The target is a bacterial CBS domain-containing protein, possibly just one domain of it. Its site consists of helical surface and neighbouring loops, and the binder is an antibody Fv. All structures and binding outcomes here are computational estimates, and none has been measured.

Target sequence: MKSRTVDSIMLPCPENLPLTPSVASGEKIVRAVELMIGHNLDRIAVIRDRRAIGMVRLEEAFKELGLEMPVPGNPE

Starting binder: VH: EVQLVESGGGLVQPDGSLRLSCAVSGYSITDGYSWNWIRQTPGKGLEWVASVNFDGKKFYNPSVKGRITISRDGSKNTFYLQMNSLRAEDTAVYYCAKNSVPEGYQFLDVWGQGTLVTVSS VL: DIQLTQSPSSLSASVGDRVTITCRASKSFSAIIDTPPNWYQQKPGRAPKLLIYAADKLQSGVPSRFSGSGSGTHFTLTISSLQPEDFATYYCQQNFFGVTTFGQGTKVEIK

Predicted starting complex, target first:
Amino acid sequence: MKSRTVDSIMLPCPENLPLTPSVASGEKIVRAVELMIGHNLDRIAVIRDRRAIGMVRLEEAFKELGLEMPVPGNPE
Amino acid sequence: EVQLVESGGGLVQPDGSLRLSCAVSGYSITDGYSWNWIRQTPGKGLEWVASVNFDGKKFYNPSVKGRITISRDGSKNTFYLQMNSLRAEDTAVYYCAKNSVPEGYQFLDVWGQGTLVTVSS
Amino acid sequence: DIQLTQSPSSLSASVGDRVTITCRASKSFSAIIDTPPNWYQQKPGRAPKLLIYAADKLQSGVPSRFSGSGSGTHFTLTISSLQPEDFATYYCQQNFFGVTTFGQGTKVEIK
């Protein structure tokens, strides 16, 4: 049984998106959130065949999981 | 081996300004991790001040809002704390520190030696 | 905002004693996203040193007499048999997305 994956909320990849860290296509959204929280990132690349095919925003991932974003620090 | 060295501390007048530097060796500050300023007073212990993430995003303790800014220079592998409108409560030892993120769990693993900032009246 | 409150603020103990320090968070994060606190030891004139991360994981090189436990909003650091080199101040610390919070510290003194 498949849970929701990063592919379901993936957005077009912006220019100059860092490729490390990243999540693989097909990974669970919870995994992307864990990496973004751990690395203080508001977005993370989705990779297939060593190429970025999209990105996930932390806000969208929280929304998809039914979670409220806590009030973060003031990222710039 | 990653090493962090603070500099720029000293005695300043109230409402004055000071810039602290943290020189990093052994790792590029733009390649990973968060790069942090932590201060300590005898009465209040450790207080996180600000951080700059490897991707350039900056985070601040609300208690220093508007008076303190963090910045970095990747070409010098150094990050800075600019402190303005200094008050007596800013008197502290200032440490710089790097996090580590094993399995996504953050902790501060490498610290500098600390630099003392004294705001006199 | 997460606030971390340690207790006690200070204690006196003898070599060989079992010491327990608590850290209470003002709230817990989501059950899906776990941000358990870390524990640091600090001796006078030195920077803090990590002992325990993620509530219960012992850092490499830290003696096994140190242990951590807890969940939700209640966490403990235990020293099973206090040694002379353990007289120091201990801090709990928590992160969530760029924001870092320390407890106020617990000073452990020799009796």

Heavy and light chain residues carry the prefixes H: and L:, and unprefixed residues belong to the target. Numbering runs sequentially along each chain, without an antibody scheme. The starting model centres on the helix end at Ile37, Gly38 and His39 and the loop through Asn40, Leu41 and Asp42. Each design is made from the best so far, the incumbent, and compared with it.

Statement: mutating H:phenylalanine 59 to leucine and L:phenylalanine 96 to tryptophan would impair recognition of the target. True?

Prediction: True, and severely. In the incumbent, H:Phe59 rests against Asn40, while L:Phe96 meets hydrophobic Ile37 and Pro70. The mutant cannot be placed reliably, so its contacts are unknown. Losing one ring or enlarging the other could be responsible.

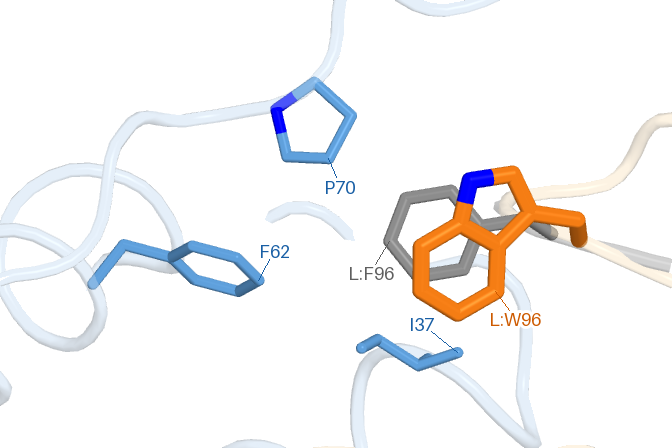
L:phenylalanine 96 to tryptophan beside Ile37, Phe62 and Pro70, with the old side chain gray, the new one orange and target residues blue. Each close-up shows one of several predicted models, with close polar atoms joined by dashes; the text follows the consensus of the predictions, so the two can differ.

Suppose H:phenylalanine 59 to leucine and L:phenylalanine 96 to leucine were introduced. What would happen to binding?

Prediction: It would probably weaken sharply, again leaving no dependable model. Leucine is hydrophobic but lacks the flat face these rings offer Asn40, Ile37 and Pro70. Both designs so far contain H:Leu59, so the light chain mutations cannot be judged separately.

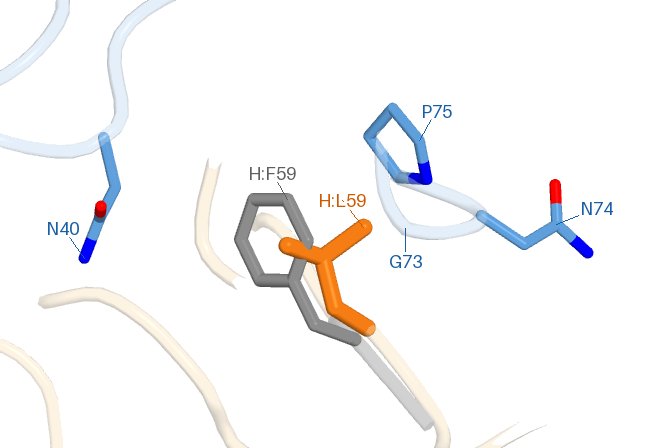
H:phenylalanine 59 to leucine, laid onto the earlier design's pose, near Asn40, Gly73, Asn74 and Pro75.

If a design combined H:tyrosine 60 to proline with L:valine 99 to isoleucine, would it lose grip on the target?

Prediction: No, its grip stays about the same. H:Tyr60 only grazes Glu76, L:Val99 leans on Pro72, and neither replacement keeps a consistent contact. These peripheral interactions seem dispensable, and the incumbent remains.

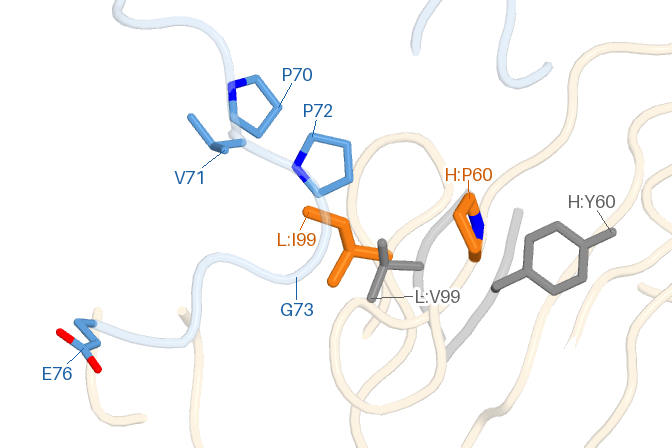
L:valine 99 to isoleucine and H:tyrosine 60 to proline, with Pro70, Val71, Pro72, Gly73 and Glu76.

Should H:glutamine 106 to glutamate with L:phenylalanine 96 to valine be considered a downgrade from the incumbent?

Prediction: Yes, a downgrade. H:Gln106 hydrogen-bonds to Asn40 and the backbone of Ile37 and Gly38. Glutamate, which cannot donate to backbone carbonyls, merely brushes Gly38, and the smaller L:Val96 leaves Ile37 and Pro70. The binder shifts, gaining contacts at Arg31, Phe62 and Leu67 but losing some at Asn40 and Leu41. Either mutation could drive this.

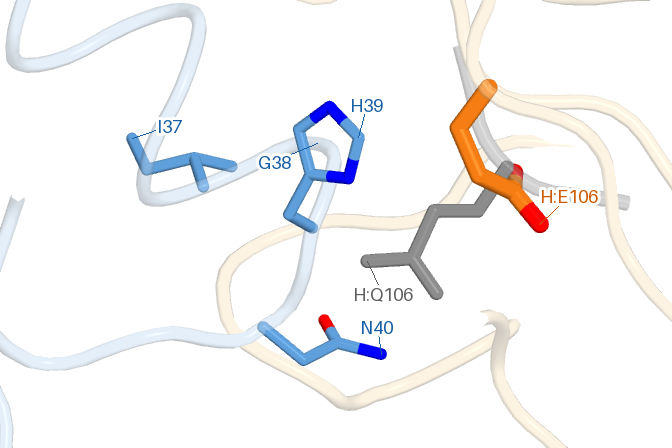
H:glutamine 106 to glutamate beside Ile37, Gly38, His39 and Asn40.

Is H:lysine 58 to arginine with H:valine 101 to glutamine predicted to strengthen or weaken binding?

Prediction: Neither; it stays about the same. H:Arg58 turns a glancing contact into a salt bridge with Glu76, while H:Gln101 keeps valine's contact with His39 but loses Gly38. The effects may cancel, or both may be small. Neither mutation is kept.

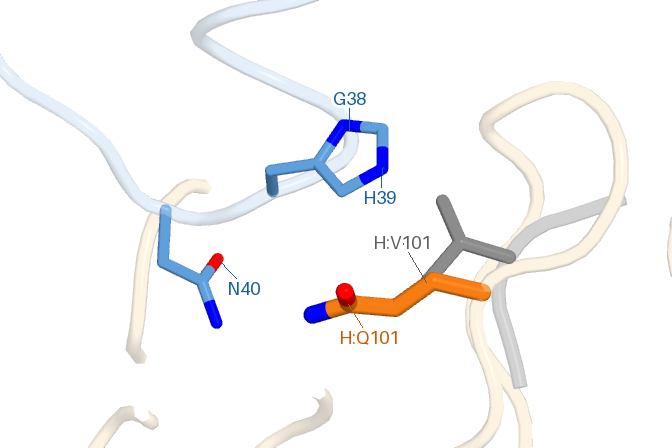
H:valine 101 to glutamine beside Gly38, His39 and Asn40.

Is a design with H:phenylalanine 54 to threonine and L:phenylalanine 96 to tyrosine worse at binding than the incumbent?

Prediction: Yes, much worse, with no trustworthy placement. Threonine removes the ring that covers Leu41, and tyrosine brings a hydroxyl toward nonpolar Ile37 and Pro70. Both are plausible costs that this pairing cannot separate.

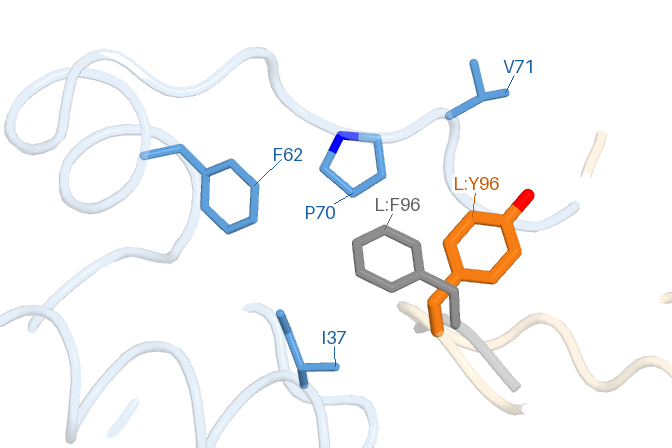
L:phenylalanine 96 to tyrosine beside Ile37, Phe62, Pro70 and Val71.

Statement: mutating H:aspartate 55 to glutamate would impair recognition of the target. True?

Prediction: Not true; recognition would improve. Aspartate lies against Leu41. Glutamate, one methylene longer, keeps that contact, adds Pro18 and forms a salt bridge with Arg43, which apparently outweighs its closeness to negatively charged Asp42. Elsewhere, H:Ser34 gains a hydrogen bond to Asn40 and H:Glu103 one to Arg31, while H:Asn53 loses its bond to the His39 backbone. This design becomes the incumbent.

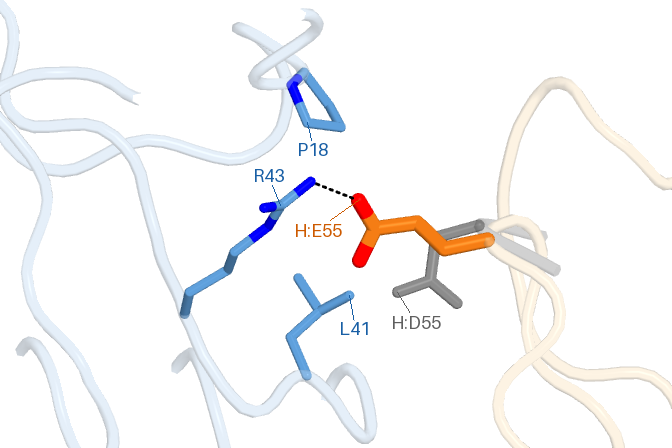
H:aspartate 55 to glutamate beside Pro18, Leu41 and Arg43.

Suppose H:phenylalanine 54 to tyrosine and H:valine 101 to phenylalanine were introduced. How would binding respond?

Prediction: It would probably weaken greatly, and no credible complex emerges. In the incumbent, H:Phe54 sits against Pro18, Pro21 and Leu41, a nonpolar patch that may not suit a hydroxyl. H:Val101 lies against Gly38 and His39, where a rigid ring may not fit.

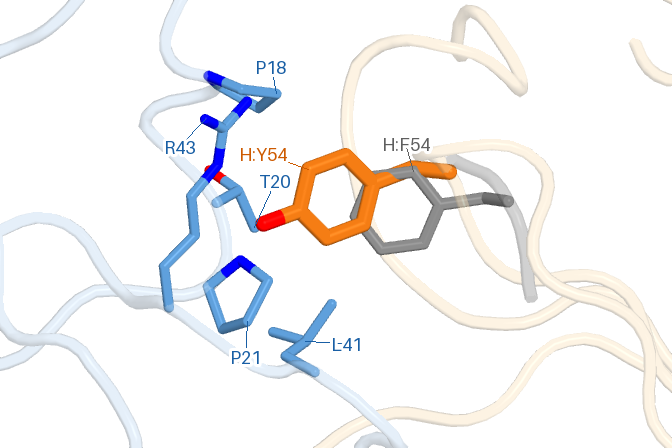
H:phenylalanine 54 to tyrosine among Pro18, Thr20, Pro21, Leu41 and Arg43.

Would H:serine 34 to leucine with H:glutamine 106 to leucine make the binder lose grip?

Prediction: Yes, its grip would loosen drastically, leaving its position uncertain. Both original side chains hydrogen-bond to Asn40, and H:Gln106 also bonds to the backbone at the helix end. Leucine side chains can do neither, so polar groups at the centre of the site may be left without partners.

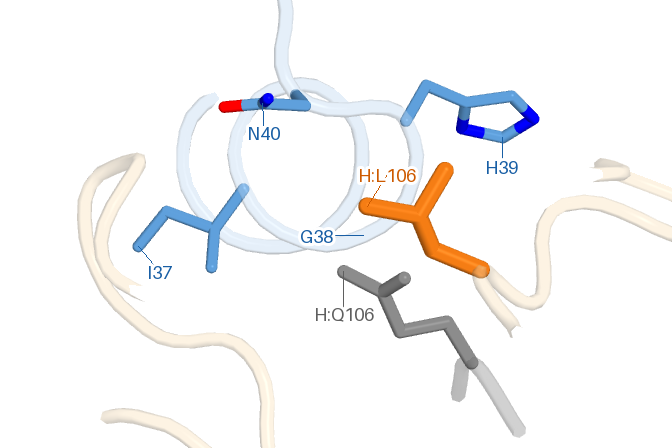
H:glutamine 106 to leucine beside Ile37, Gly38, His39 and Asn40.

We would like to know whether H:glutamate 103 to aspartate with L:asparagine 95 to histidine counts as a downgrade.

Prediction: No, an upgrade. The shorter H:Asp103 gives up a salt bridge with Arg31 but keeps its backbone hydrogen bond there. L:Asn95 has no lasting contact, whereas histidine reaches Gly38 and hydrogen-bonds to Asn40. H:Gln106 loses its bonds to those same residues, suggesting that histidine takes over part of its role. The credit cannot be divided, and both mutations enter the new incumbent.

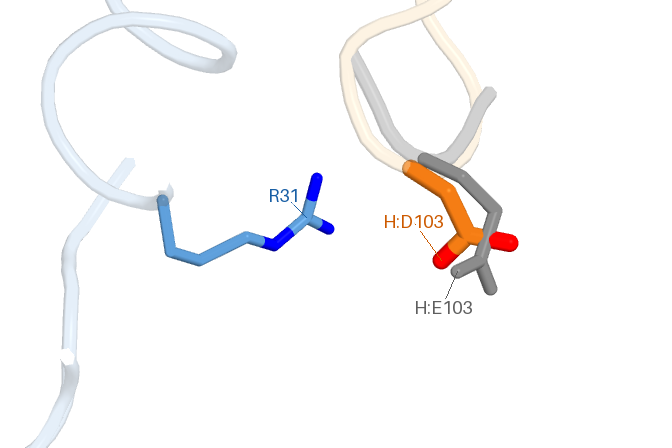
H:glutamate 103 to aspartate beside Arg31.

Is H:lysine 57 to leucine with L:phenylalanine 97 to tyrosine expected to strengthen or weaken binding?

Prediction: It is expected to strengthen it. H:Leu57 trades lysine's salt bridge with Asp42 for packing against Asp42 and Pro75. L:Tyr97 retains the backbone hydrogen bond with Ile37 and the contacts with Asn40, Leu41 and Leu58, and now nestles against Ile37 and Pro70 in place of Pro72. Closer packing at either position may explain the gain. Both mutations are carried forward.

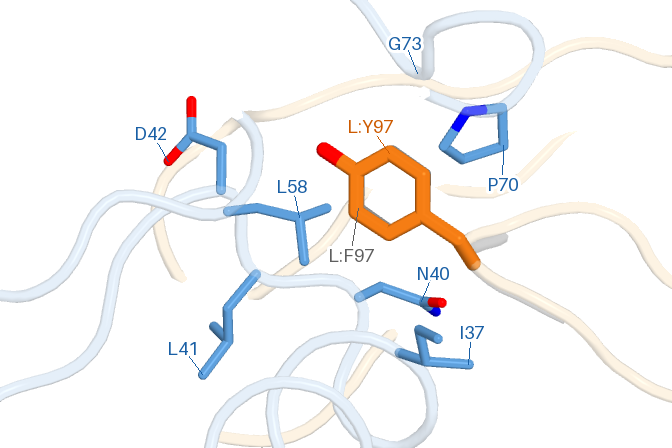
L:phenylalanine 97 to tyrosine among Ile37, Asn40, Leu41, Asp42, Leu58, Pro70 and Gly73.

Does a design with H:serine 34 to isoleucine and H:valine 101 to isoleucine bind worse than the incumbent?

Prediction: Yes, it is worse. H:Ile34 presses against His39 and Asn40 but cannot make serine's hydrogen bond to Asn40. H:Ile101 keeps valine's contacts. L:His95 loses touch with Gly38, and new bonds from H:Asn53 and H:Asn99 to the target backbone do not make up the difference. The missing hydroxyl is a likely cause, though extra bulk at either position could contribute.

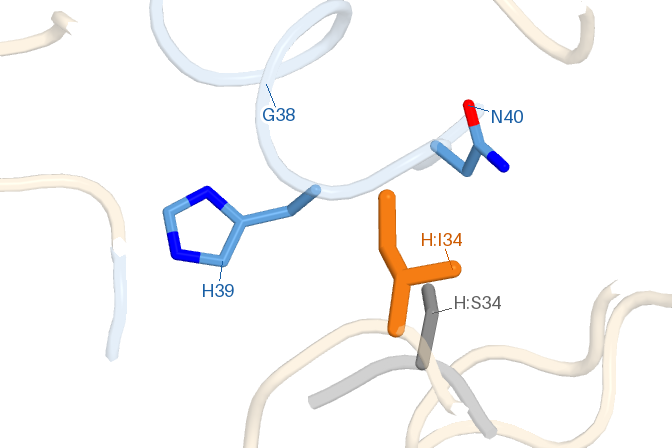
H:serine 34 to isoleucine beside Gly38, His39 and Asn40.

Statement: mutating H:serine 34 to tyrosine and H:valine 101 to phenylalanine would impair recognition. True?

Prediction: True, and heavily, with no reliable binding geometry. Two large rings replace small side chains that meet Gly38, His39 and Asn40, so crowding is a reasonable inference. Tyrosine has a hydroxyl, but holds it much farther out than serine does.

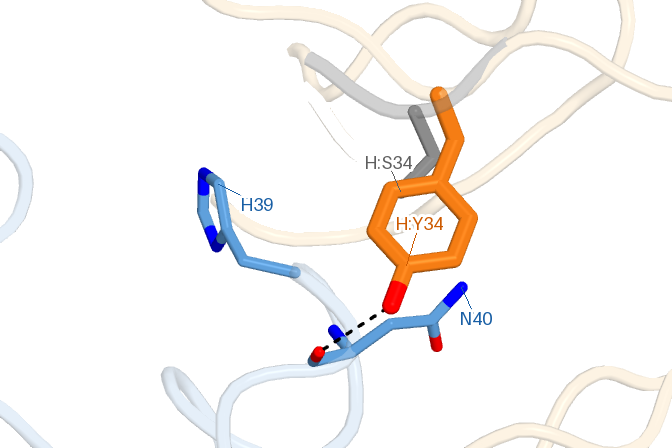
H:serine 34 to tyrosine beside His39 and Asn40.

Suppose the binder carried H:asparagine 99 to aspartate and L:isoleucine 32 to glutamine. What would happen to binding?

Prediction: Probably little change at all. H:Asp99 skims Gly38 and Asn40 just as asparagine does. L:Gln32 exchanges hydrophobic contact with Leu67 for a hydrogen bond to the Leu65 backbone, seemingly an even trade, and H:Phe54 slips off Pro21. The incumbent stays.

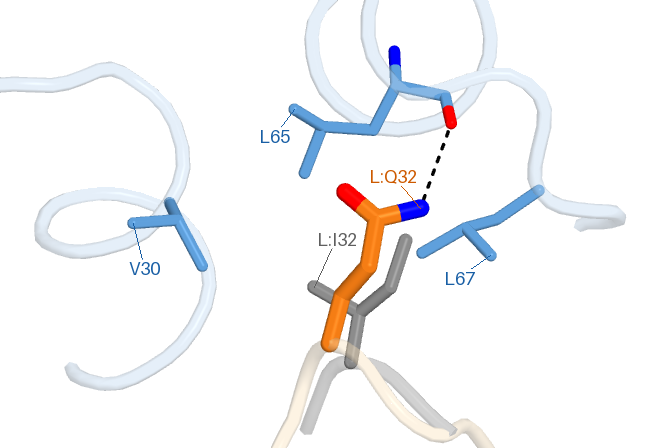
L:isoleucine 32 to glutamine near Val30, Leu65 and Leu67.

If H:phenylalanine 54 to serine and H:lysine 58 to alanine were combined, would the design lose grip?

Prediction: Yes, its grip would loosen. Serine hardly reaches Leu41 and leaves Pro18 and Pro21, all of which the ring covers. H:Ala58 loses lysine's contact with Glu76, and H:Leu57 comes away from Asp42. The lost hydrophobic cover seems the likelier cause, although it is not isolated.

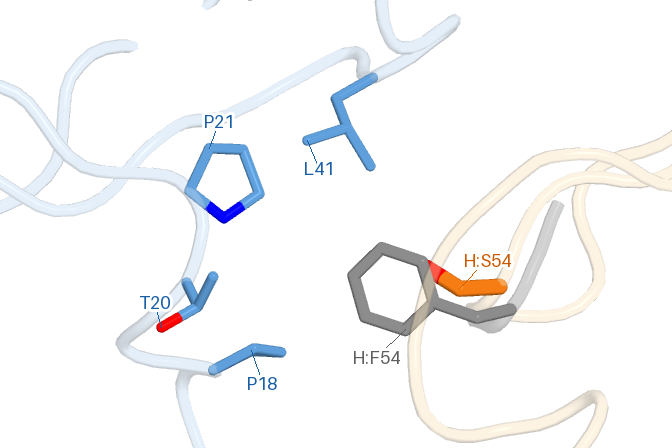
H:phenylalanine 54 to serine near Pro18, Thr20, Pro21 and Leu41.

Should H:lysine 58 to threonine with H:asparagine 99 to serine be considered a downgrade?

Prediction: No, essentially a lateral move, and neither mutation is kept. The shorter side chains lose the contact with Glu76 and the faint ones with Gly38 and Asn40. H:Lys58 thus appears expendable, which supports attributing the previous design's loss to H:Ser54.

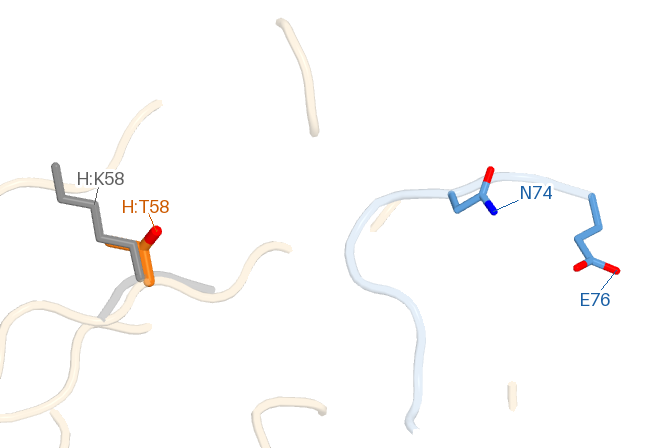
H:lysine 58 to threonine near Asn74 and Glu76.

The best design overall carries H:Glu55, H:Leu57, H:Asp103, L:His95 and L:Tyr97. It is predicted to bind far better than the start, with a confidently modelled interface.

Final binder: VH: EVQLVESGGGLVQPDGSLRLSCAVSGYSITDGYSWNWIRQTPGKGLEWVASVNFEGLKFYNPSVKGRITISRDGSKNTFYLQMNSLRAEDTAVYYCAKNSVPDGYQFLDVWGQGTLVTVSS VL: DIQLTQSPSSLSASVGDRVTITCRASKSFSAIIDTPPNWYQQKPGRAPKLLIYAADKLQSGVPSRFSGSGSGTHFTLTISSLQPEDFATYYCQQHFYGVTTFGQGTKVEIK

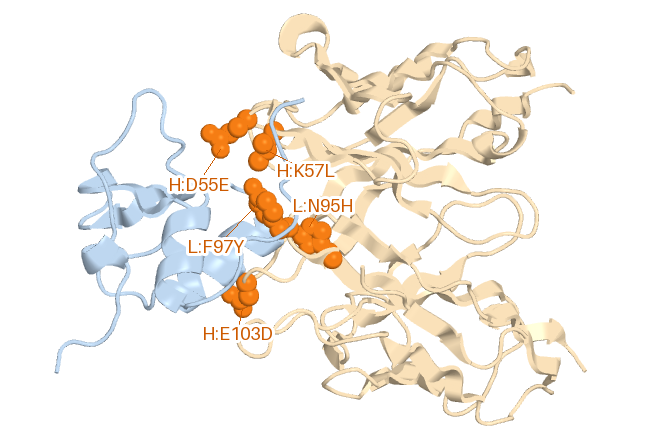
The whole final complex, with the target pale blue, the binder pale orange and side chains that differ from the start as orange spheres.

The predictions favor a polar centre surrounded by hydrophobic packing. Asn40 takes hydrogen bonds from H:Ser34, H:Asn53, L:His95 and the backbone of L:Gly98. Around it, they favor phenylalanine at H:54 for Pro18, Pro21 and Leu41, at H:59 for Asn40, and at L:96 for Ile37, Phe62 and Pro70. L:Tyr97 spans Ile37, Leu41 and Leu58, H:Leu57 covers Asp42 and Pro75, and H:Asp103 meets Arg31 through its backbone. The only individually isolated gain is H:Glu55, an acid long enough to reach Arg43.

They disfavor replacing those phenylalanines, putting bulk at H:34 or a ring at H:101, and exchanging H:Gln106 for leucine or glutamate, though each warning rests on paired mutations. H:58, H:60, H:99, L:32 and L:99 appear more tolerant. Salt bridges are not favored everywhere: the design that adds one at Glu76 gains nothing, and predicted binding improves in designs that give up those at Arg31 and Asp42.